The target was the Fe-S cluster assembly iron-binding protein IscA from Paucidesulfovibrio.

Target sequence: MLQLSDAALNGLKQYFESNEKAPVRVFVAQSCSGASLALGLDQVRDGDKSFDFDGDITVVVDEELIEQAQPVTIDMGPMGFEVKSSLEFPQDGGCGCSSCGTGSCSSGSCH

Starting minibinder sequence: SLFTAEEAEERREEYYRLAVELAKKKGVEESAIMAAMKNYEIYKSSGNPNAFILNMEAYLLQLQ

A model of the two together, with the target as the first chain:
């Protein structure tokens, strides 16, 4: 199951008013703060699940990914698109040592 | 048509400048800088210029 908030839907519609329409893919992005779900323009490929919104917006997700991640919610936050799911990724919070590095917590902030 | 890495790099400076300018009007300068950096890092780490373009365009539209 994949949901698209009203704010996110409107953002995509506004984007496609000025740009060529293309499917929007939800994928796993790697970053310096860890893995997260992200949006990107892509083509539909074999093995995708596709979701249609208002007949204008097509979102695609790898079938294996959506089965693990569902329910996926696409929202618009203060810094742009936010993708939420049942999958838990390492977060980019203030402490990068949730398991607390054995010798790197010299500041004592983890305790 | 999808964007190339060269097209994304050409837009990078313009997107950063616009984000900062619009955020100053709204009083959220740090947030705009963080958003631009995050979107660029997603592109850089994933090799996906289309993720950068989509996310930056959506963010800039929200700032307007």

All structures and binding effects here were predicted by a model, and experiments might show otherwise.

Trial 1 introduced A51W and Q62M into helix 3 of the starting design, the first incumbent. A51 had rested on target F27, and Q62 on target M76. The pair was predicted to diminish binding. The complex could not be modelled reliably. Tryptophan may have been too large for the space beside F27, though its effect could not be separated from that of Q62M.

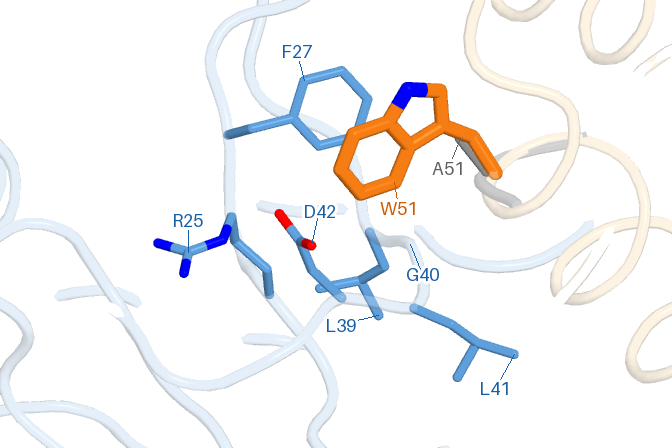
A51W near target F27, L39, G40 and L41, with the old side chain gray, the new one orange and target residues blue. Throughout, dashed lines are the polar contacts of just the one model drawn; some don't hold up in repeat predictions, and the text doesn't count them.

Trial 2 made A58L in helix 3, where alanine lay against target F81. The mutation was predicted to be neutral and was not kept. Leucine retained F81 and also reached target G11, L12, Y15 and M76. The site apparently had room for a larger nonpolar group, but the extra packing brought no clear gain.

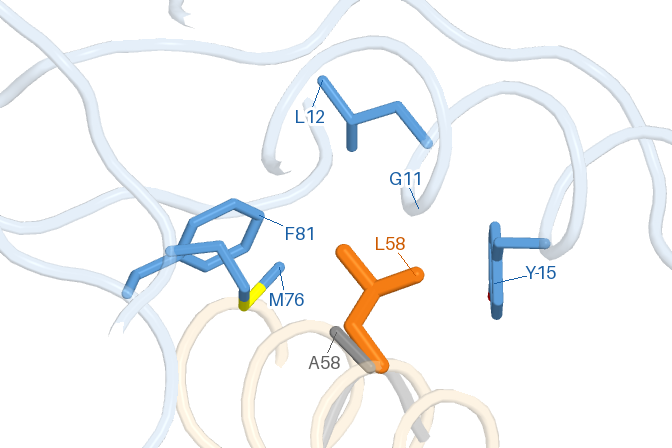
A58L with target G11, L12, Y15, M76 and F81.

Trial 3 combined N50W and L54Y in helix 3. N50 had touched target L41, while L54 sat among target Y15, L39, G40, L41 and F81. The combination was computed to be strongly unfavorable. No dependable binding pose emerged. Tyrosine's ring and hydroxyl may have fitted poorly in the largely nonpolar site, and the neighboring tryptophan could also have interfered.

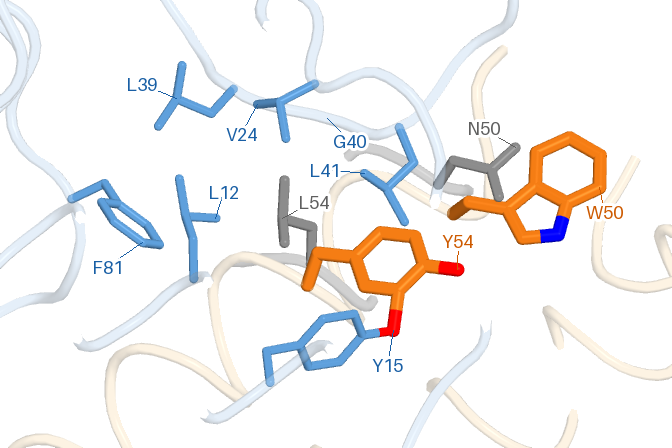
L54Y and N50W near target Y15, L39, G40, L41 and F81.

Trial 4 brought A23G in helix 1, M37D in helix 2 and L61R in helix 3. Of the old residues, only L61 had steady contacts, with target Q14 and Y15. The set was predicted to boost binding and became the incumbent. G23 and D37 stayed off the interface, while R61 packed on target Q14 and hydrogen-bonded to its backbone. Binder I42 and S46 gained packing on target A29 and F27, respectively, and binder N48 bonded to the target L41 backbone, although binder F3 left L41. Arginine plausibly suited the polar Q14 better than leucine, but it was never tested alone.

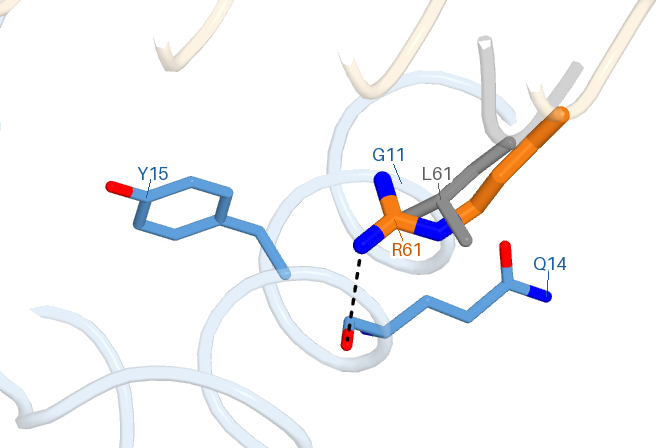
L61R with target G11, Q14 and Y15.

Trial 5 made S46W, L54I and R61H. S46, in helix 2, had touched target F27 and bonded to the Q30 backbone. L54 had filled the site around target Y15, L39 and F81, and R61 had held target Q14. A large loss of binding was predicted. The binder's placement became uncertain, leaving no contacts to interpret. Crowding at position 46, altered branching at 54 or shorter reach at 61 could each have contributed.

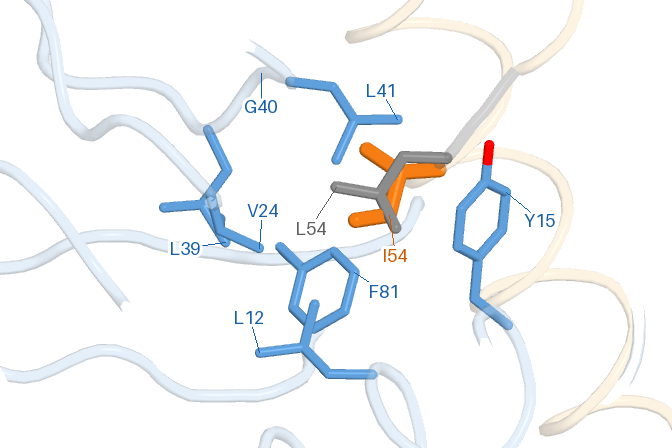
L54I with target L12, Y15, L39, L41 and F81.

Trial 6 tested S1H, A36V and N50F. The N-terminal S1 had touched target E20, A36 in helix 2 had grazed target M79, and N50 had packed on target L41. Together they were predicted to be highly deleterious. H1 only brushed E20, V36 had no steady partner, and F50 stayed on L41. Binder N48 and L54 both lost their hold on target L41, suggesting that phenylalanine might have displaced its neighbors there.

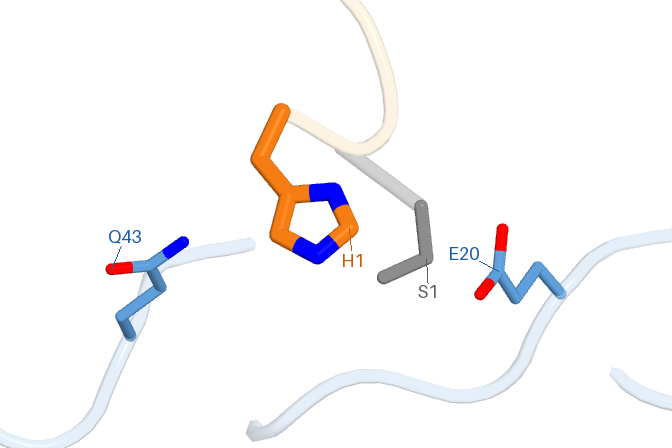
S1H near target E20 and Q43, with the old binder laid onto the new pose.

Trial 7 paired L2Q with Y43A. L2, in the N-terminal loop, had packed on target L41 and D42, and Y43, in helix 2, on target F27. These mutations were computed to be unfavorable. Q2 merely skimmed target Q43, and A43 had no lasting contact. Binder L54 also left target L41, and binder N55 lost its bond to the target L39 backbone. Stripping cover from two hydrophobic target residues probably loosened the interface.

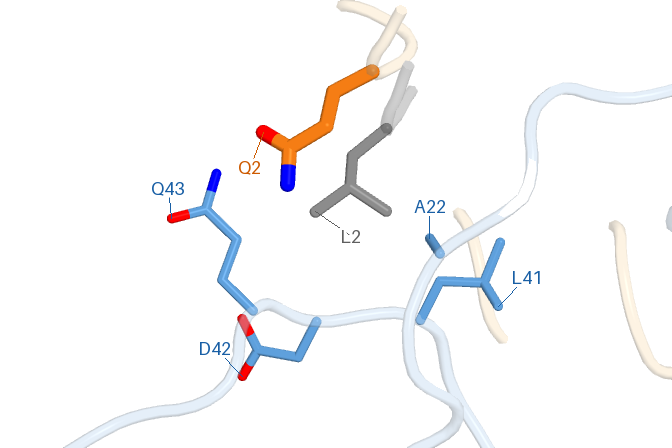
L2Q with target A22, L41, D42 and Q43.

In trial 8, A36K replaced an alanine at the fringe of target M79, and A58E replaced one packed on target M76 and F81. The pair was predicted to diminish binding. K36 found no steady partner, while E58 remained against M76 and F81. Some contacts appeared elsewhere, but binder A51 left target F27, and binder L54 left target L39 and G40. A site that had accepted leucine may have been too nonpolar for a carboxylate, though A36K could have shared the blame.

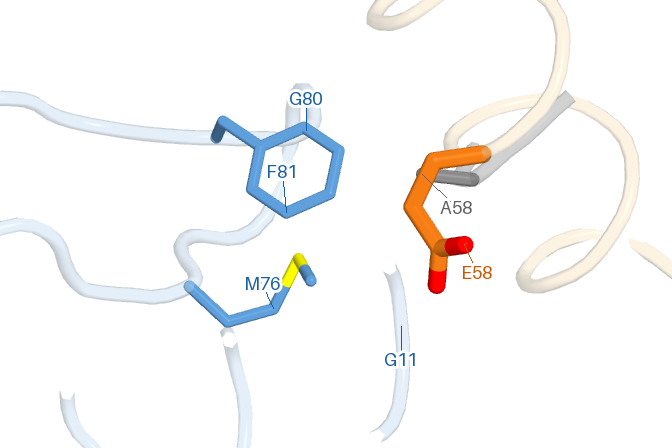
A58E with target G11, M76, G80 and F81.

Trial 9 shortened two acidic side chains, with E7D in helix 1 and E41D in helix 2. Neither glutamate had contacted the target consistently. The change was predicted to be beneficial, and this design became the incumbent. D7 remained off the interface, but D41 packed on target S31 and hydrogen-bonded to the C32 backbone. Binder Y59 also reached target G80. The shorter aspartate may have placed its carboxylate better against the S31–C32 loop, although a contribution from E7D could not be excluded.

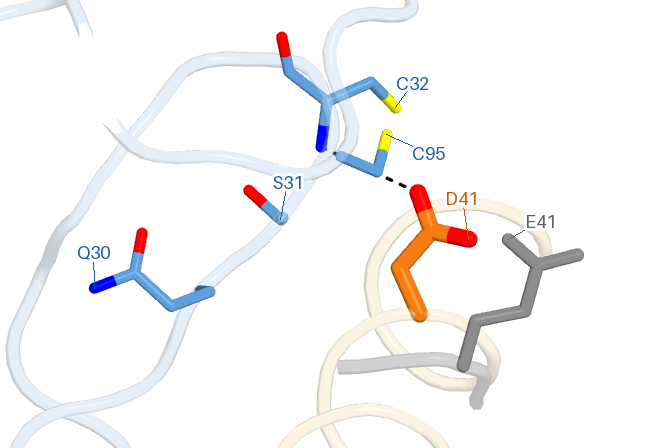
E41D near target Q30, S31 and C32, with the old binder laid onto the new pose.

Trial 10 combined K38G and R61E. K38, in helix 2, had only skirted target S31, whereas R61 had packed on and hydrogen-bonded to target Q14. Binding was predicted to diminish sharply. G38 had no steady contact, and E61 scarcely reached Q14. Binder D41 lost target S31, and binder I42 lost target F27 and A38. Glutamate could not donate arginine's hydrogen bond, and glycine may have unsettled helix 2.

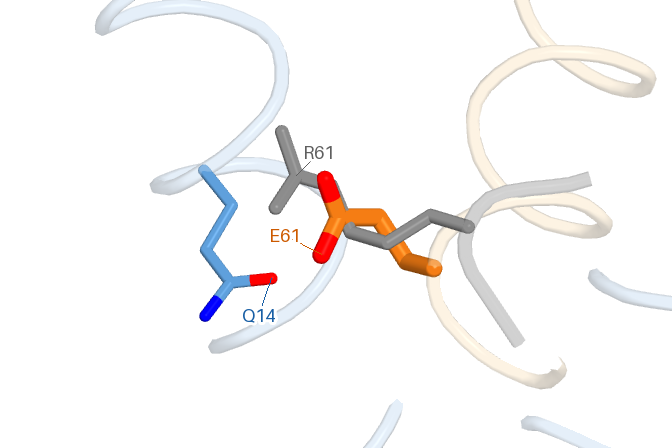
R61E beside target Q14.

Trial 11 made S1K alone, at a serine whose backbone hydrogen-bonded to target E20. The mutation was predicted to be deleterious. K1 hardly touched E20, and no salt bridge replaced the bond. The terminal backbone's position seemed to matter more than offering an opposite charge.

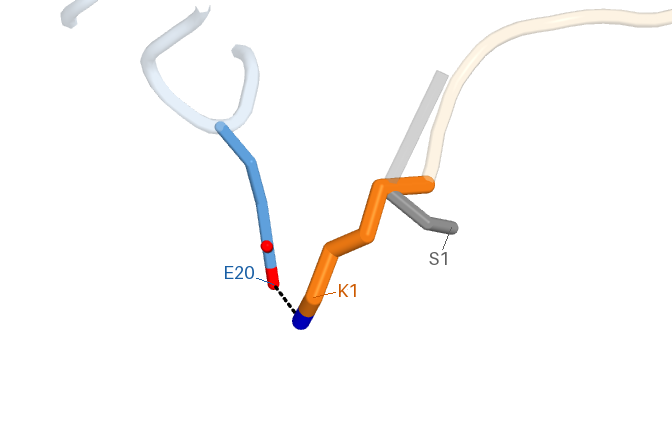
S1K beside target E20.

Trial 12 made S1E, A51N and L54M. S1 had bonded to target E20, A51 had rested on target F27, and L54 had occupied its site between target Y15 and L41. The trio was computed to be very unfavorable. E1 put a negative charge close to E20. N51 kept F27 and bonded to the target L39 backbone, while M54 kept leucine's partners except target L12. Binder L2 also lost target L41. Charge repulsion was a plausible cause, but the helix 3 mutations might have fitted less well than their contacts suggested.

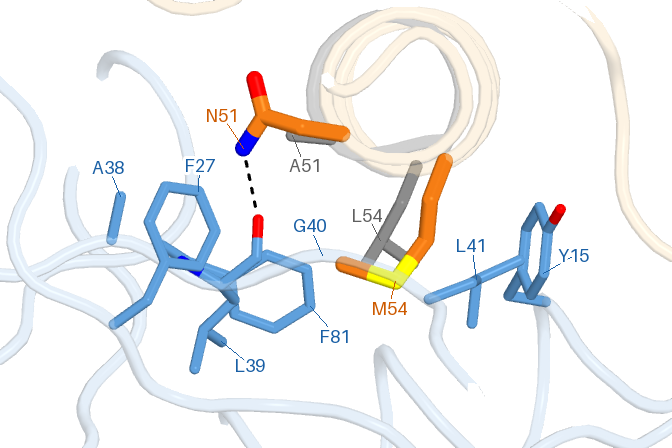
L54M and A51N with target Y15, F27, L39, L41 and F81.

Trial 13 tested N55W in helix 3, where asparagine hydrogen-bonded to the target L39 backbone. This single mutation was predicted to be severely deleterious. The model could not settle on a bound arrangement. Tryptophan probably both disrupted the bond to the strand and crowded the interface.

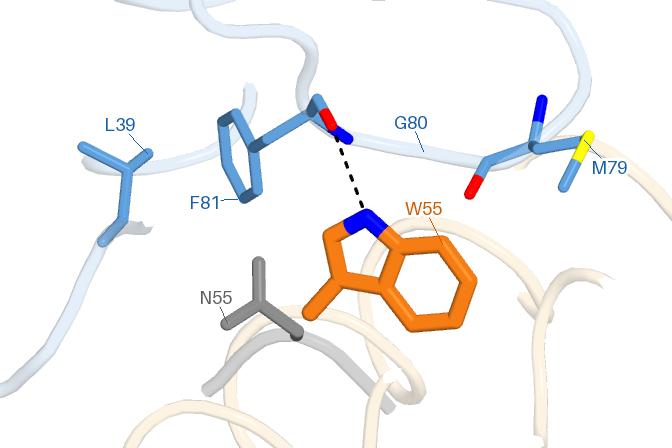
N55W near target L39, M79, G80 and F81.

Trial 14 introduced A35E, N48R and A51V. A35, in helix 2, had lightly touched target M79. N48, in the loop before helix 3, had bonded to the target L41 backbone, and A51 had sat on target F27. The set was predicted to diminish binding greatly. No trustworthy complex was obtained. Charge beside methionine, a lost backbone bond and added bulk against F27 were all possible causes.

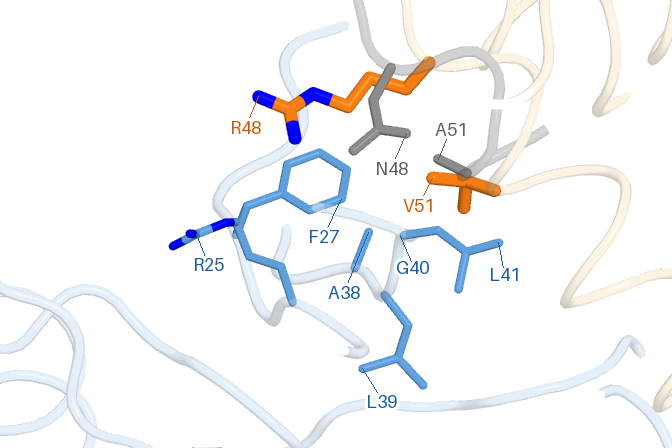
A51V and N48R near target R25, F27, L39 and L41.

Trial 15 made S31R and I42V in helix 2. Binder S31 had grazed target M79, and I42 had packed on target F27, A29 and A38. The predicted effect was neutral, so the incumbent stayed. R31 lay against target P78 and M79, while V42 kept F27 and A29 but lost A38. Either both mutations mattered little, or arginine's added packing offset valine's smaller size.

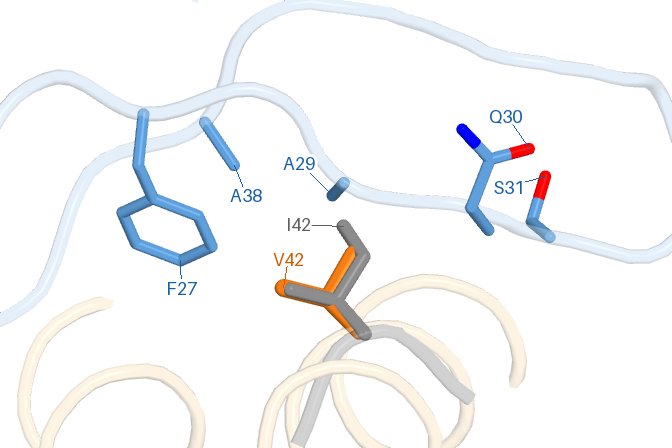
I42V with target F27, A29 and A38.

Trial 16 made S46R, replacing a serine packed on target F27. The mutation was computed to be strongly unfavorable. R46 lay on target Q30 instead. Despite some new packing elsewhere, binder S1 and N48 lost their bonds to target E20 and L41, and binder I42 left target A38. A long side chain apparently shifted the binder, consistent with the earlier result for the design containing S46W.

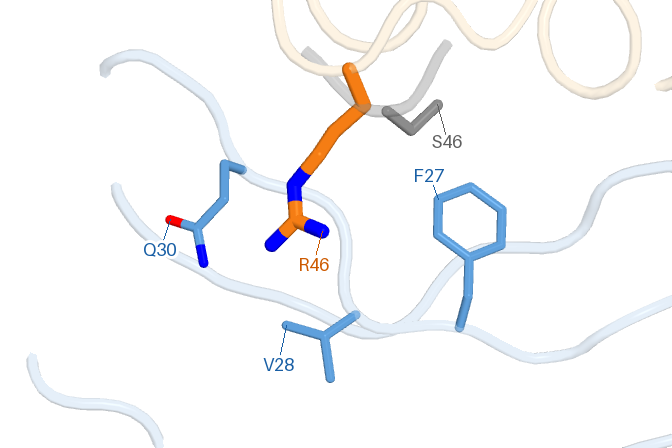
S46R with target F27, V28 and Q30.

Trial 17 tested A35I, at the alanine that only just reached target M79. Isoleucine was predicted to boost binding, and the design became the incumbent. I35 packed properly on M79, probably filling a nonpolar gap that alanine had left. Binder I53 gained target Y15, while binder L2 and Y59 lost target D42 and G80, respectively.

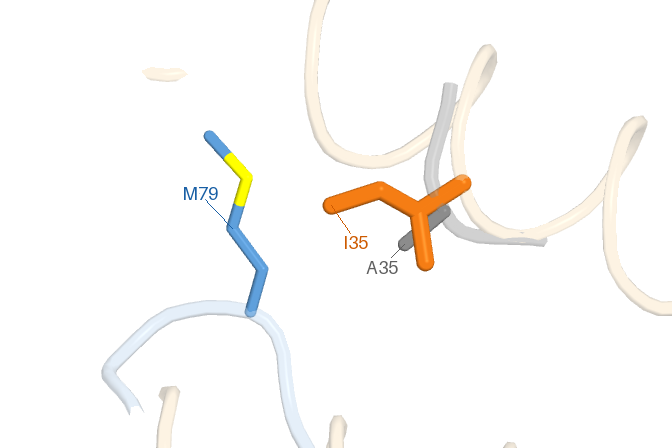
A35I beside target M79.

Trial 18 made I42M, at the isoleucine spanning target F27, A29 and A38. The substitution was predicted to be highly deleterious. M42 kept A29 and A38 but lost F27. Nearby contacts rearranged, with binder S46 also leaving F27 and binder S45 losing its bond to the target Q30 backbone. Flexible, unbranched methionine seemed a poor match for this surface.

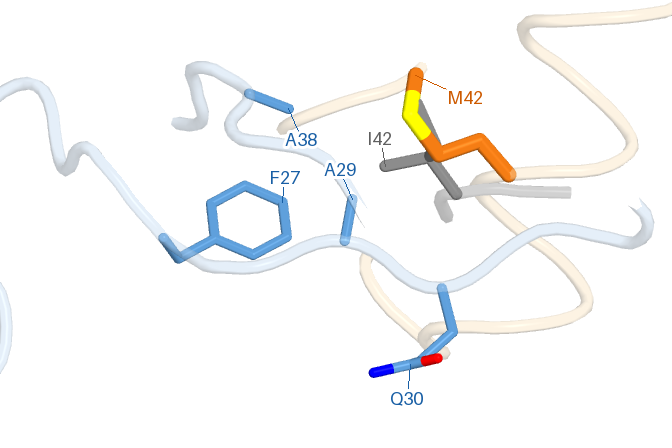
I42M with target F27, A29, Q30 and A38.

Trial 19 combined I35V and I42L. I35 had packed on target M79, and I42 on target F27, A29 and A38. The pair was predicted to diminish binding substantially. V35 still touched M79, but L42 lost A29, and binder L2, F3 and D41 lost target A22, N19 and S31, respectively. Considered with the valine and methionine variants, this suggested that position 42 preferred a β-branched side chain, though I35V may have added to the loss.

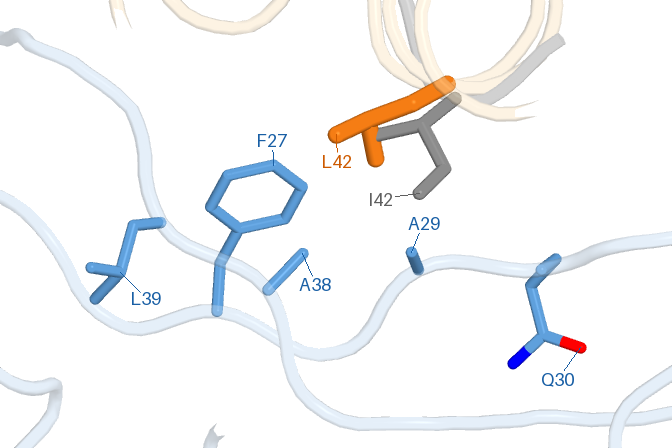
I42L with target F27, A29, A38 and L39.

The best design overall came from trial 17 and carried E7D, A23G, A35I, M37D, E41D and L61R. Its interface was modelled with confidence, and it was predicted to bind far better than the starting design.

Final sequence: SLFTAEDAEERREEYYRLAVELGKKKGVEESAIMIADKNYDIYKSSGNPNAFILNMEAYLRQLQ

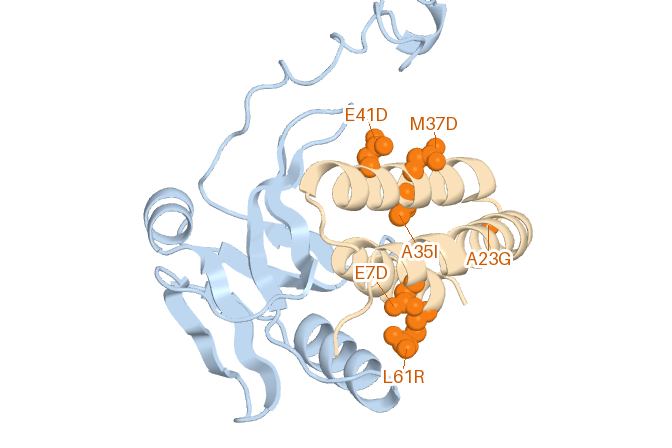
The final complex, with the target pale blue, the binder pale orange and side chains that differ from the start shown as orange spheres.

The predictions favored a binder that covered the target's hydrophobic strand surface with closely fitted aliphatic side chains. Binder L54 lay among target Y15, L39, G40, L41 and F81, β-branched I42 spanned target F27, A29 and A38, I35 covered target M79, and L2 packed on target L41. Small residues were favored at binder positions 46 and 51, against target F27, while position 58 accepted alanine or leucine. Polar contacts completed the interface, with binder N55 and N48 bonding to the target L39 and L41 backbones, S1 to target E20 and R61 to target Q14, and with D41 resting on target S31.

The clearest mutations to avoid, each predicted to be deleterious alone, were S46R, N55W, I42M and S1K. Grouped mutations also argued, less directly, against aromatics at binder positions 50, 51 and 54, and against negative charge near target E20 or the nonpolar M76, M79 and F81.